User: The target is TusB, a sulfurtransferase complex subunit from Motiliproteus: MVLHTVNSSPTQSRCLEDCLQLIRPPAVLLLIEDGVYGATTAHQALLDQLPDEISCTVLQPDVDARGLRPLLSERFDLVDDNGFVELTMKCDRVQSWY

The starting design is a 92-residue minibinder: SRFAEIWNEVFLALEFFPRFGKSSGEFRFFYRVLRILMRAGNEEALRRFLIFMLRQLEDIESPDEDENASIEIIKQHAELLLNEFEDEEEQQ

This is the structural model for those sequences.
């Protein structure tokens, strides 16, 4: 299982778009840092291309630091620091998009 | 405080890469996980993550000599930390 991380917003780079084109099950998507903007409903059309099998997660401290909770897409589950470590340890490899 | 010195070298190596604008997302990711695990004080999880990190670093090759030097520093010190965990039963 591959953990894909994205740390820049869809308006700053193509990192999320590129990740979504290459991600394949079994995988988990985790948005961190400025990448958490990609979890908002403003970008829902981009996310509609994902297979349902891909778990979509977003890092809670980074969401909270940006005040994005009310804007999050239902596609994404919030993950705290402990959940972040657990996800990492479940995966065989990390692919970072920056 | 040999243990603390080794950890400091790992954190410095992980930090240097982003400073030069050639950051690998993997190094930023490793840094963040290690910071969380150190704060939690869970030595077993730290040990497991060091093994995981070493496996990830084996697959990284770069034409950038500074990046490769940083990778070697991280590998060497991660291995030293793993040896300290095996030798330091009282650290639990």
């Amino acid at each position: 299982m591959v953990l894909h991380t994205v740390n820049s917003s869809p308006t700053q780079s193509r990192c999320l778009e590129d990740c979504l084109q290459l991600i394949r099950p079994p995988a988990v998507l985790l948005l961190i840092e400025d990448g958490v903007y990609g979890a908002t409903t403003a970008h829902q059309a981009l996310l509609d291309q994902l297979p349902d099998e891909i778990s979509c997660t977003v890092l809670q401290p980074d969401v909270d630091a940006r005040g994005l909770r009310p804007l999050l897409s239902e596609r994404f589950d919030l993950v705290d620091d402990n959940g972040f470590v657990e996800l990492t340890m479940k995966c065989d490899r990390v692919q970072s998009w920056y | 405080s040999r243990f603390a010195e080794i950890w400091n070298e790992v954190f410095l190596a992980l930090e240097f890469f982003p400073r030069f604008g050639k950051s690998s997302g993997e190094f930023r990711f490793f840094y963040r996980v290690l910071r969380i695990l150190m704060r939690a004080g869970n030595e077993e999880a730290l040990r497991r993550f060091l093994i995981f990190m070493l496996r990830q670093l084996e697959d990284i090759e770069s034409p950038d000599e500074d990046e490769n030097a940083s990778i070697e520093i991280i590998k060497q010190h991660a291995e030293l930390l793993l040896n300290e965990f095996e030798d330091e039963e009282e650290q639990q």

Where do they meet?

Expert: Binder helices 3 and 4 lie against a largely hydrophobic patch formed by target F84, V85, T88 and M89, in a helix, and V94, in a strand. Target E33, D62, D81 and Y98 border it. Every structure and binding effect here is computed, not measured. Each design is compared with the reference, the best so far, beginning with the starting design.

User: Binder loop residue S24 grazes target Y98. In helix 3, E26 rests on target S96, and I36 on target D81, F84 and V85. What is the predicted verdict on S24->I/E26->F/I36->M: tighter, looser or the same?

Expert: Looser, with no reliable placement on the target. Putting greasy groups at two polar positions may be costly, but the substitutions cannot be separated.

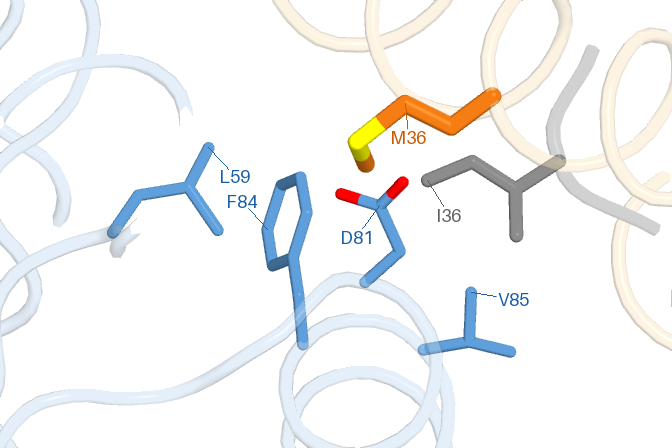
I36->M near target D81, F84 and V85, with the old side chain gray, the new one orange and target residues blue. Only one of the repeated predictions is pictured each time, with dashes for its possible hydrogen bonds; a bond that most other predictions lack is treated as absent in the text.

User: Binder S23 hydrogen-bonds through its backbone to target Y98, G25 brushes target S96 and Y98, L37 meets target V85, and F52 in helix 4 covers target V94. Would S23->N/G25->L/L37->F/F52->L be predicted to hold more firmly?

Expert: No, less firmly. The binding mode becomes uncertain, so no particular contact can be blamed.

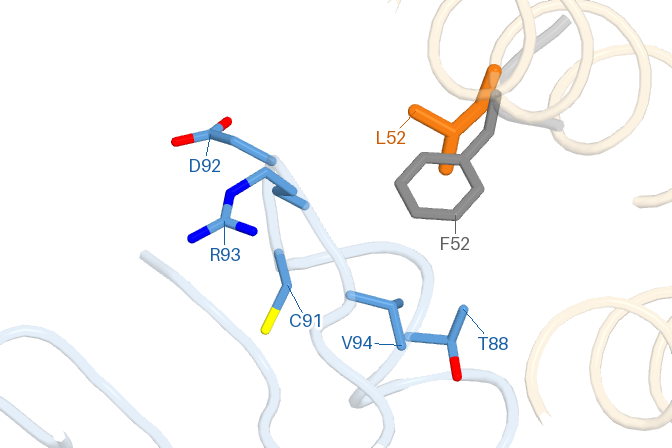
F52->L, laid onto the earlier design's pose, near target T88, R93 and V94.

User: Binder R32 forms a salt bridge with target D62 and lies on target F84, while R48 in helix 4 lies on target M89. Is R32->Q/R48->E a predicted gain or loss?

Expert: Seemingly a loss, without a dependable pose. Glutamine cannot form a salt bridge, and both substitutions make the binder more negative, which may suit this acid-rimmed site poorly.

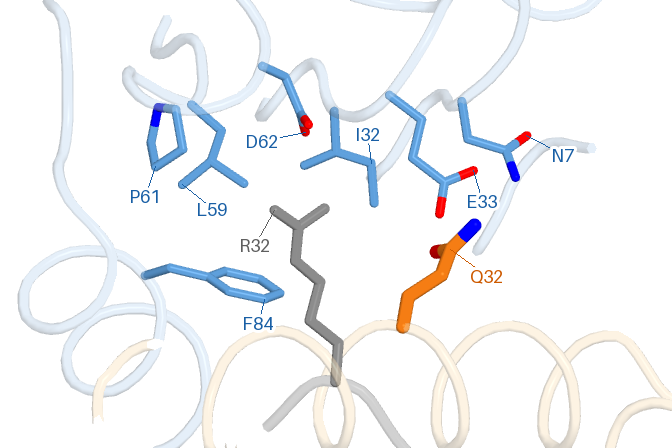
R32->Q near target P61, D62 and F84.

User: Binder E26 touches target S96, and Q56 lies against target R93 while hydrogen-bonding to the target V94 backbone. What is the computed verdict on E26->Y/Q56->K?

Expert: Looser, and the pose is unresolved. Lysine would bring positive charge near target R93, and tyrosine might crowd the strand, though both explanations are conjecture.

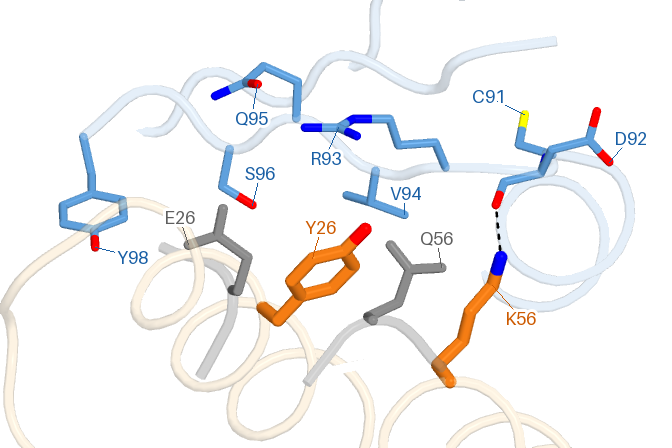
Q56->K and E26->Y along target R93, V94, S96 and Y98.

User: Binder V33, in helix 3, sits against target F84. Is V33->A expected to grip more firmly?

Expert: No, about as firmly as before, although its placement is doubtful. The larger side chain seems to add little here, and the reference stays.

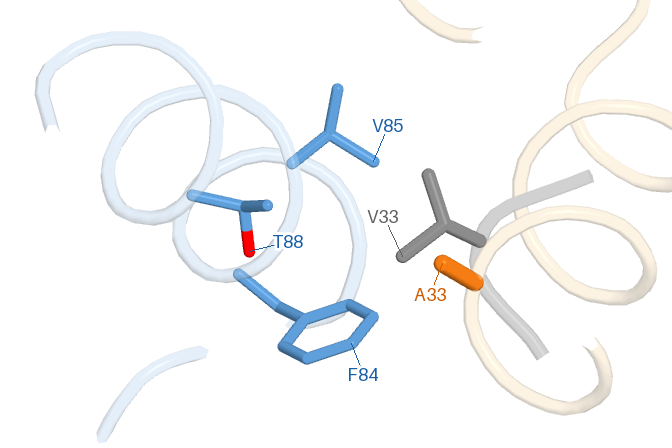
V33->A beside target F84, V85 and T88.

User: Binder R48 leans on target M89. Is R48->Q alone a modelled gain or loss?

Expert: Seemingly neither, so it is not kept. Glutamine only skims target M89, suggesting that this packing contributes little at this stage.

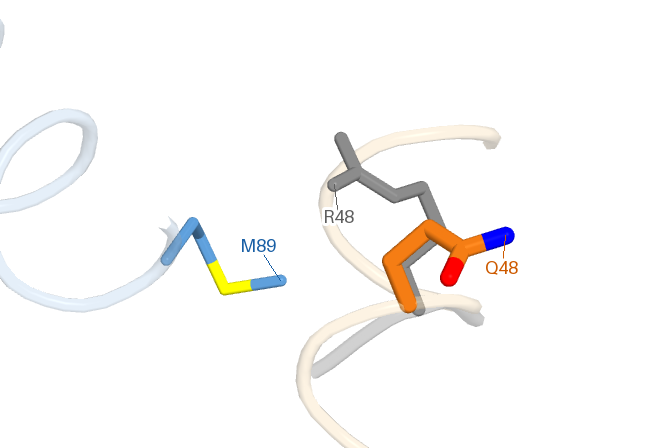
R48->Q beside target M89.

User: Binder S23 has its backbone bond to target Y98, whereas F27 in helix 3 and E43 in helix 4 make no lasting target contact. Is S23->A/F27->M/E43->N predicted to be tighter, looser or the same?

Expert: Tighter, and it becomes the reference. None of the new residues steadily touches the target, but binder F52 now reaches target M89. The effect may be indirect, as the contacts do not really explain it.

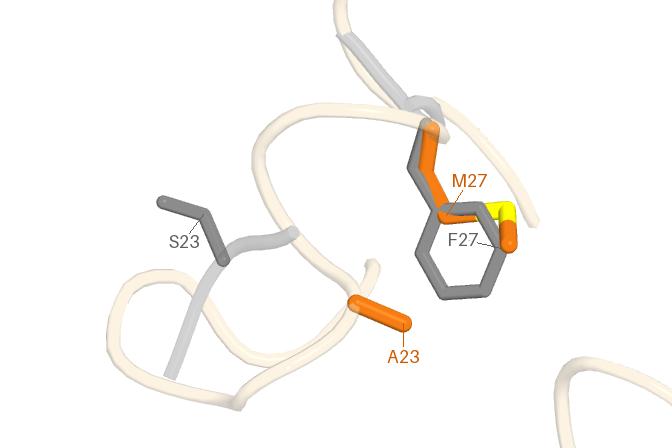
S23->A and F27->M, with the old binder laid onto the new pose and no target residue close enough to draw.

User: Along binder helix 3, G25 skims target S96 and Y98, R28 pairs with target E33, R32 pairs with target D62, and R32 and V33 flank target F84. Would G25->W/R28->M/R32->Y/V33->K hold more firmly in the model?

Expert: No, far less firmly, and no convincing pose emerges. Both salt-bridging arginines are gone, tryptophan adds bulk, and lysine puts charge beside a hydrophobic patch. Any of these could hurt.

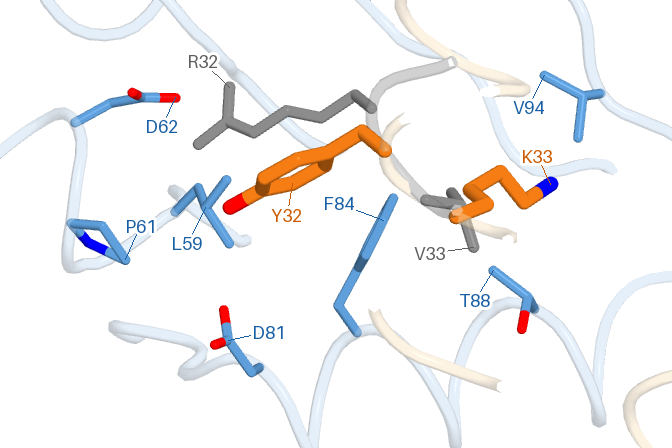
R32->Y and V33->K near target D62, F84 and T88.

User: Binder R19, in helix 2, stays clear of the target. I36 contacts target D81 and F84, and R39 just reaches target D81. Is R19->K/I36->T/R39->K a predicted gain or loss?

Expert: A wash, so the reference stands. Binder K19 brushes target Y98, T36 retains only target D81, K39 loses touch, and F29 leaves target L3. These losses seem tolerable in this setting.

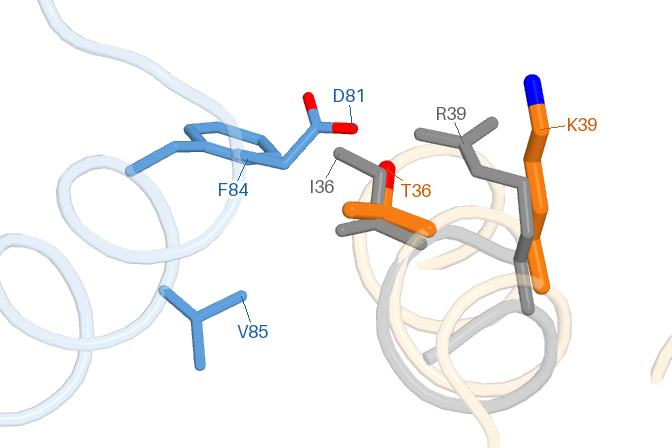
I36->T and R39->K near target D81, F84 and V85.

User: Binder F29, in helix 3, spans target L3, T5, F84, T88 and V94. R28 pairs with target E33, G25 grazes target S96 and Y98, and R39 grazes target D81. What is the predicted verdict on G25->P/R28->Q/F29->V/R39->G?

Expert: The same, and nothing is carried forward. Binder P25 rests on target S96 and Y98, V29 keeps target T5 and F84, Q28 merely brushes target N7, and G39 touches nothing. Binder E26 gains target V94 and a bond to the target S96 backbone, and V33 gains target V85. Gains and losses may cancel.

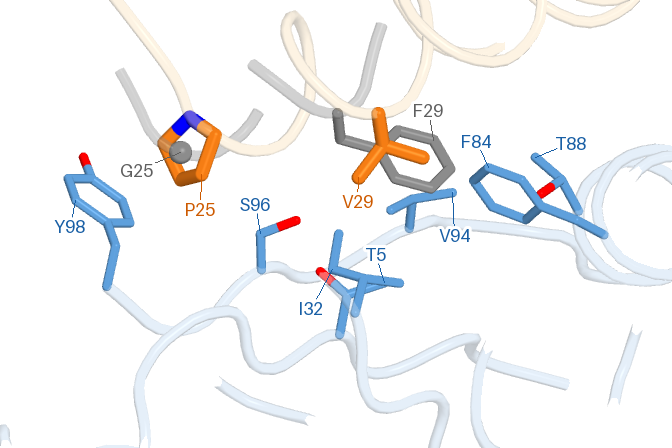
F29->V and G25->P near target T5, F84, S96 and Y98.

User: Binder E84, in helix 5, lies off the interface. Is E84->A expected to hold more firmly?

Expert: No, about as firmly, and it is set aside. Alanine makes no contact either, which probably explains the indifference.

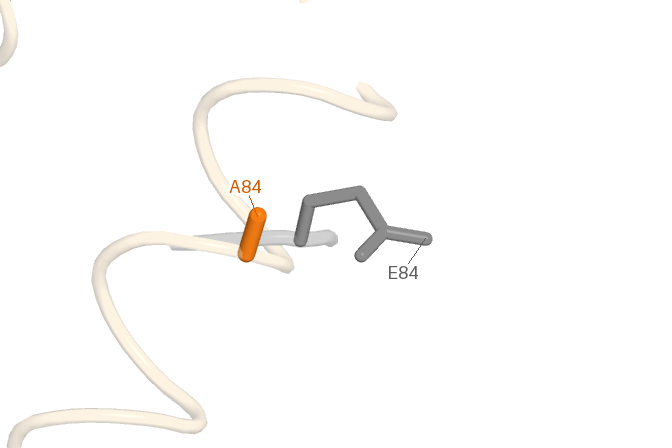
E84->A, with no target residue near enough to draw.

User: Binder F52 covers target T88, M89 and V94. Is F52->S a computed gain or loss?

Expert: Seemingly a loss, and the binder's position becomes uncertain. Small, polar serine probably leaves hydrophobic surface uncovered in this reference.

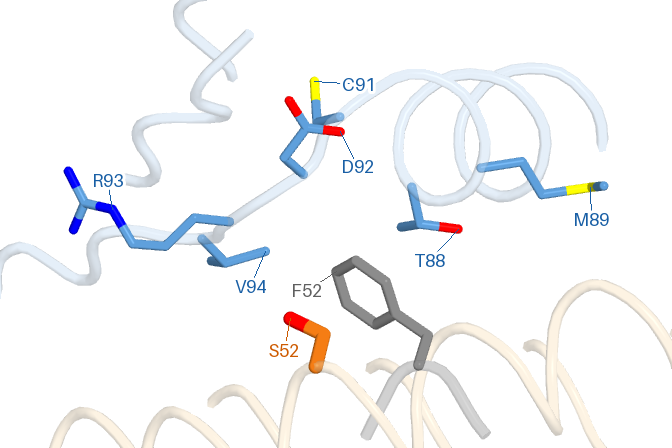
F52->S near target T88, M89 and V94.

User: Binder F29 still spans target L3, T5, F84, T88 and V94. What is the modelled verdict on F29->V alone?

Expert: Much tighter, making it the new reference. Valine keeps target T5, F84 and V94, while binder E26 gains a hydrogen bond to the target S96 backbone and V33 reaches target V85. The smaller side chain plausibly lets helix 3 seat better. The earlier design containing it came out level, so its companions there may have masked the benefit.

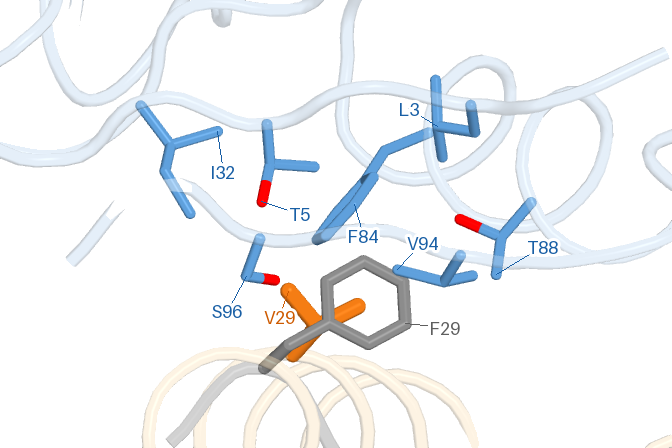
F29->V among target L3, T5, F84, T88 and V94.

User: Binder G25 now bonds through its backbone to target S96, and I36 lies across target D81, F84 and V85. Would G25->P/I36->V be predicted to hold more firmly?

Expert: No, far less firmly. Binder P25 lies on target S96 and Y98 without that bond, and V36 loses target F84, although F30 gains target V94. Either loss could matter, but threonine at 36 gave up the same contact in an earlier design that held level.

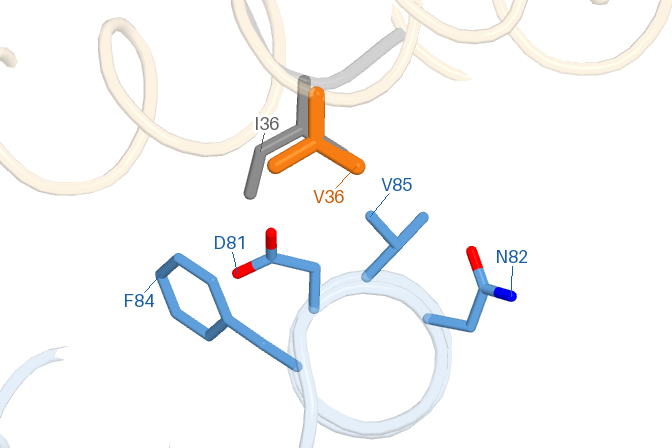
I36->V near target D81, F84 and V85.

User: Binder R19 brushes target Y98, R28 pairs with target E33 and lies on target Y98, L37 meets target V85, and R48 skims target M89. Is R19->Y/R28->K/L37->M/R48->N a predicted gain or loss?

Expert: Seemingly a large loss. Binder Y19 makes no contact, K28 only grazes target N7 and E33, and N48 still skims target M89. Binder M37 adds target M89, and F30 adds target V94. The missing salt bridge is one suspect, but a design lacking it held level before, so the cause is unclear.

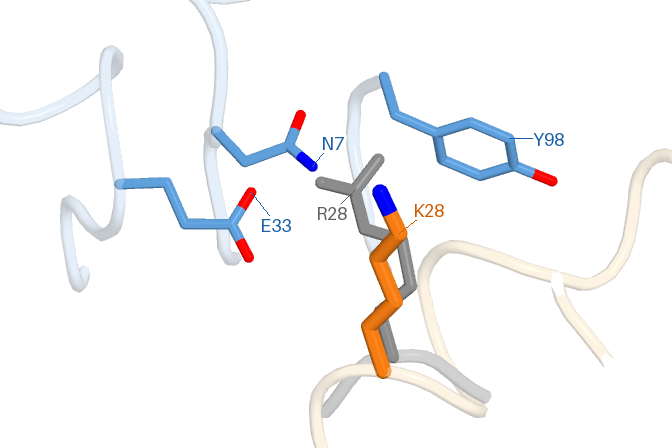
R28->K near target N7, E33 and Y98.

User: Binder V33 touches target F84 and V85, L37 touches target V85, A45 in helix 4 touches nothing, and F52 covers target T88, M89 and V94. What is the computed verdict on V33->A/L37->A/A45->L/F52->S?

Expert: Tighter, and this becomes the reference. Binder A33 keeps target F84, A37 grazes target V85, L45 brushes target V85, E86 and M89, and S52 keeps target M89. Binder F30 picks up target V94, F49 gains target V85, and R48 forms a salt bridge with target E86, while Q56 loses a bond to the target D92 backbone. The helices appear to repack together, which may explain why F52->S is tolerated here despite its earlier cost.

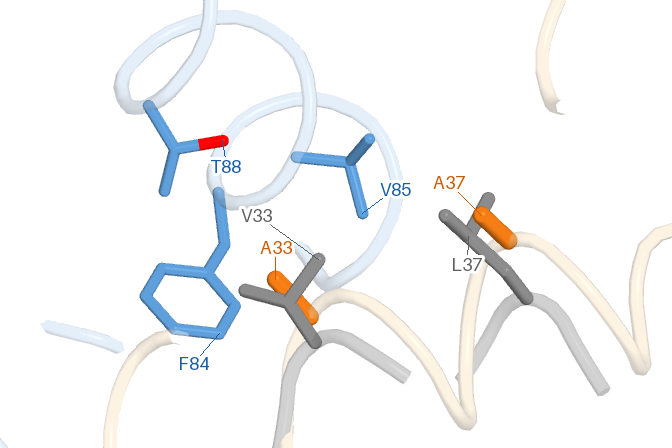
V33->A and L37->A beside target F84, V85 and T88.

User: Binder F49, in helix 4, lies over target V85 and M89. Is F49->L expected to grip more firmly?

Expert: No, less firmly. Leucine retains both partners, and binder G21 and S24 gain backbone bonds to target Y98. However, binder A33 leaves target F84, S52 leaves target M89, and R48 loses its bridge to target E86. The aromatic ring may keep the surrounding interface aligned.

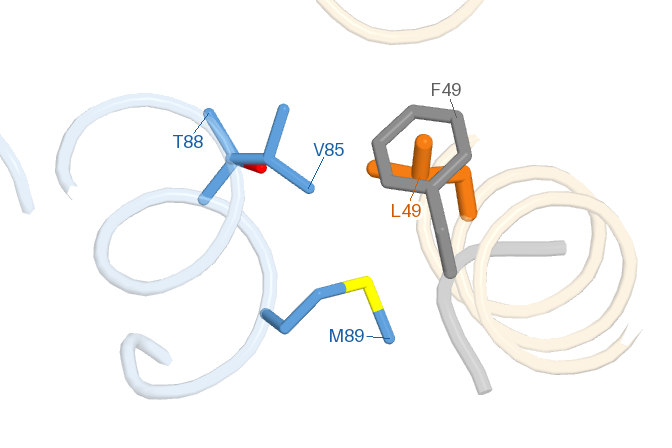
F49->L near target V85, T88 and M89.

User: Binder G25 lightly touches target S96 and Y98, and R28 pairs with target E33. Is G25->P/R28->L a predicted gain or loss?

Expert: Seemingly a gain, and it is the new reference. Binder P25 rests on target Y98, L28 has no lasting contact, and the E26 backbone bonds to target S96. The bridge to target E33 is dispensable here. Proline may steady the start of helix 3, but it is never tested alone and also appears in level and much poorer designs.

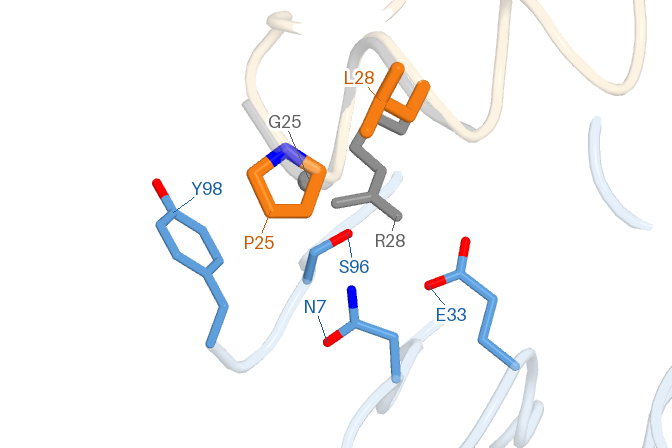
G25->P and R28->L near target E33, S96 and Y98.

User: Binder I36 contacts target D81, F84 and V85, while M38 in helix 3 and D87 in helix 5 have no steady partners. What is the predicted verdict on I36->V/M38->Y/D87->A?

Expert: Much looser. Binder V36 again loses target F84, and Y38 and A87 make no contact, though R32 gains target L59. Both designs with valine at 36 fall sharply, so isoleucine's extra reach may matter once binder 29 is valine. Neither isolates the substitution.

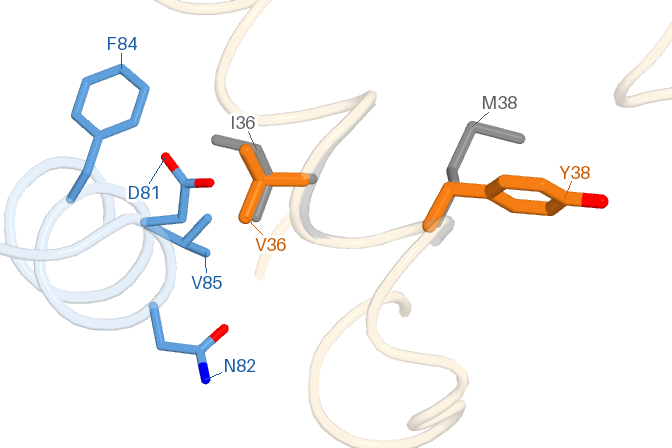
I36->V and M38->Y near target D81, F84 and V85.

User: Which design is best overall?

Expert: The one carrying S23->A/G25->P/F27->M/R28->L/F29->V/V33->A/L37->A/E43->N/A45->L/F52->S. It is predicted to bind far better than the start, with a confidently modelled interface.

Its sequence is: SRFAEIWNEVFLALEFFPRFGKASPEMLVFYRALRIAMRAGNNELLRRFLISMLRQLEDIESPDEDENASIEIIKQHAELLLNEFEDEEEQQ

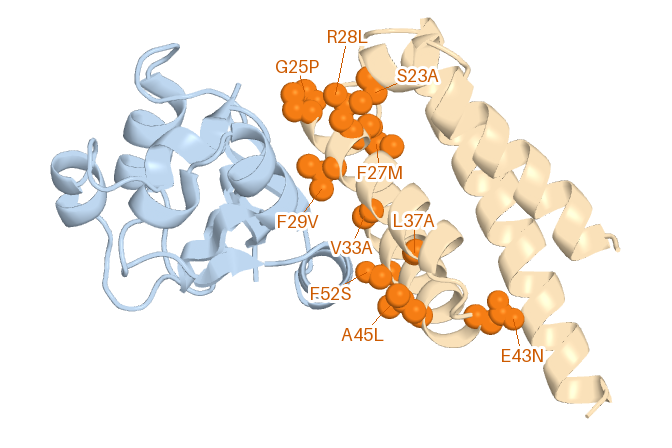
The final complex, with the target pale blue, the binder pale orange and side chains that differ from the start as orange spheres.

User: What does this target want from a binder?

Expert: The predictions favor well-fitted hydrophobic side chains over target F84, V85, M89 and V94. The clearest evidence is for compact valine at binder 29 and aromatic phenylalanine at 49, each compared through a single substitution. Isoleucine at 36 reaches target F84, F30 covers target V94, and L45 meets target V85. Small residues at binder 33, 37 and 52 are favored as a group with L45.

Around that core, the predictions favor polar partners. Binder R32, R48 and R55 pair with target D62, E86 and D92 respectively, while E26 and Q56 hydrogen-bond to the target backbone. Binder P25 rests on target Y98.

They argue against a bulky ring at binder 29, leucine at 49, and shrinking 52 without accompanying changes. More tentatively, they disfavor valine at 36, aromatics at 26 and replacing R32, all seen only in combination with other substitutions.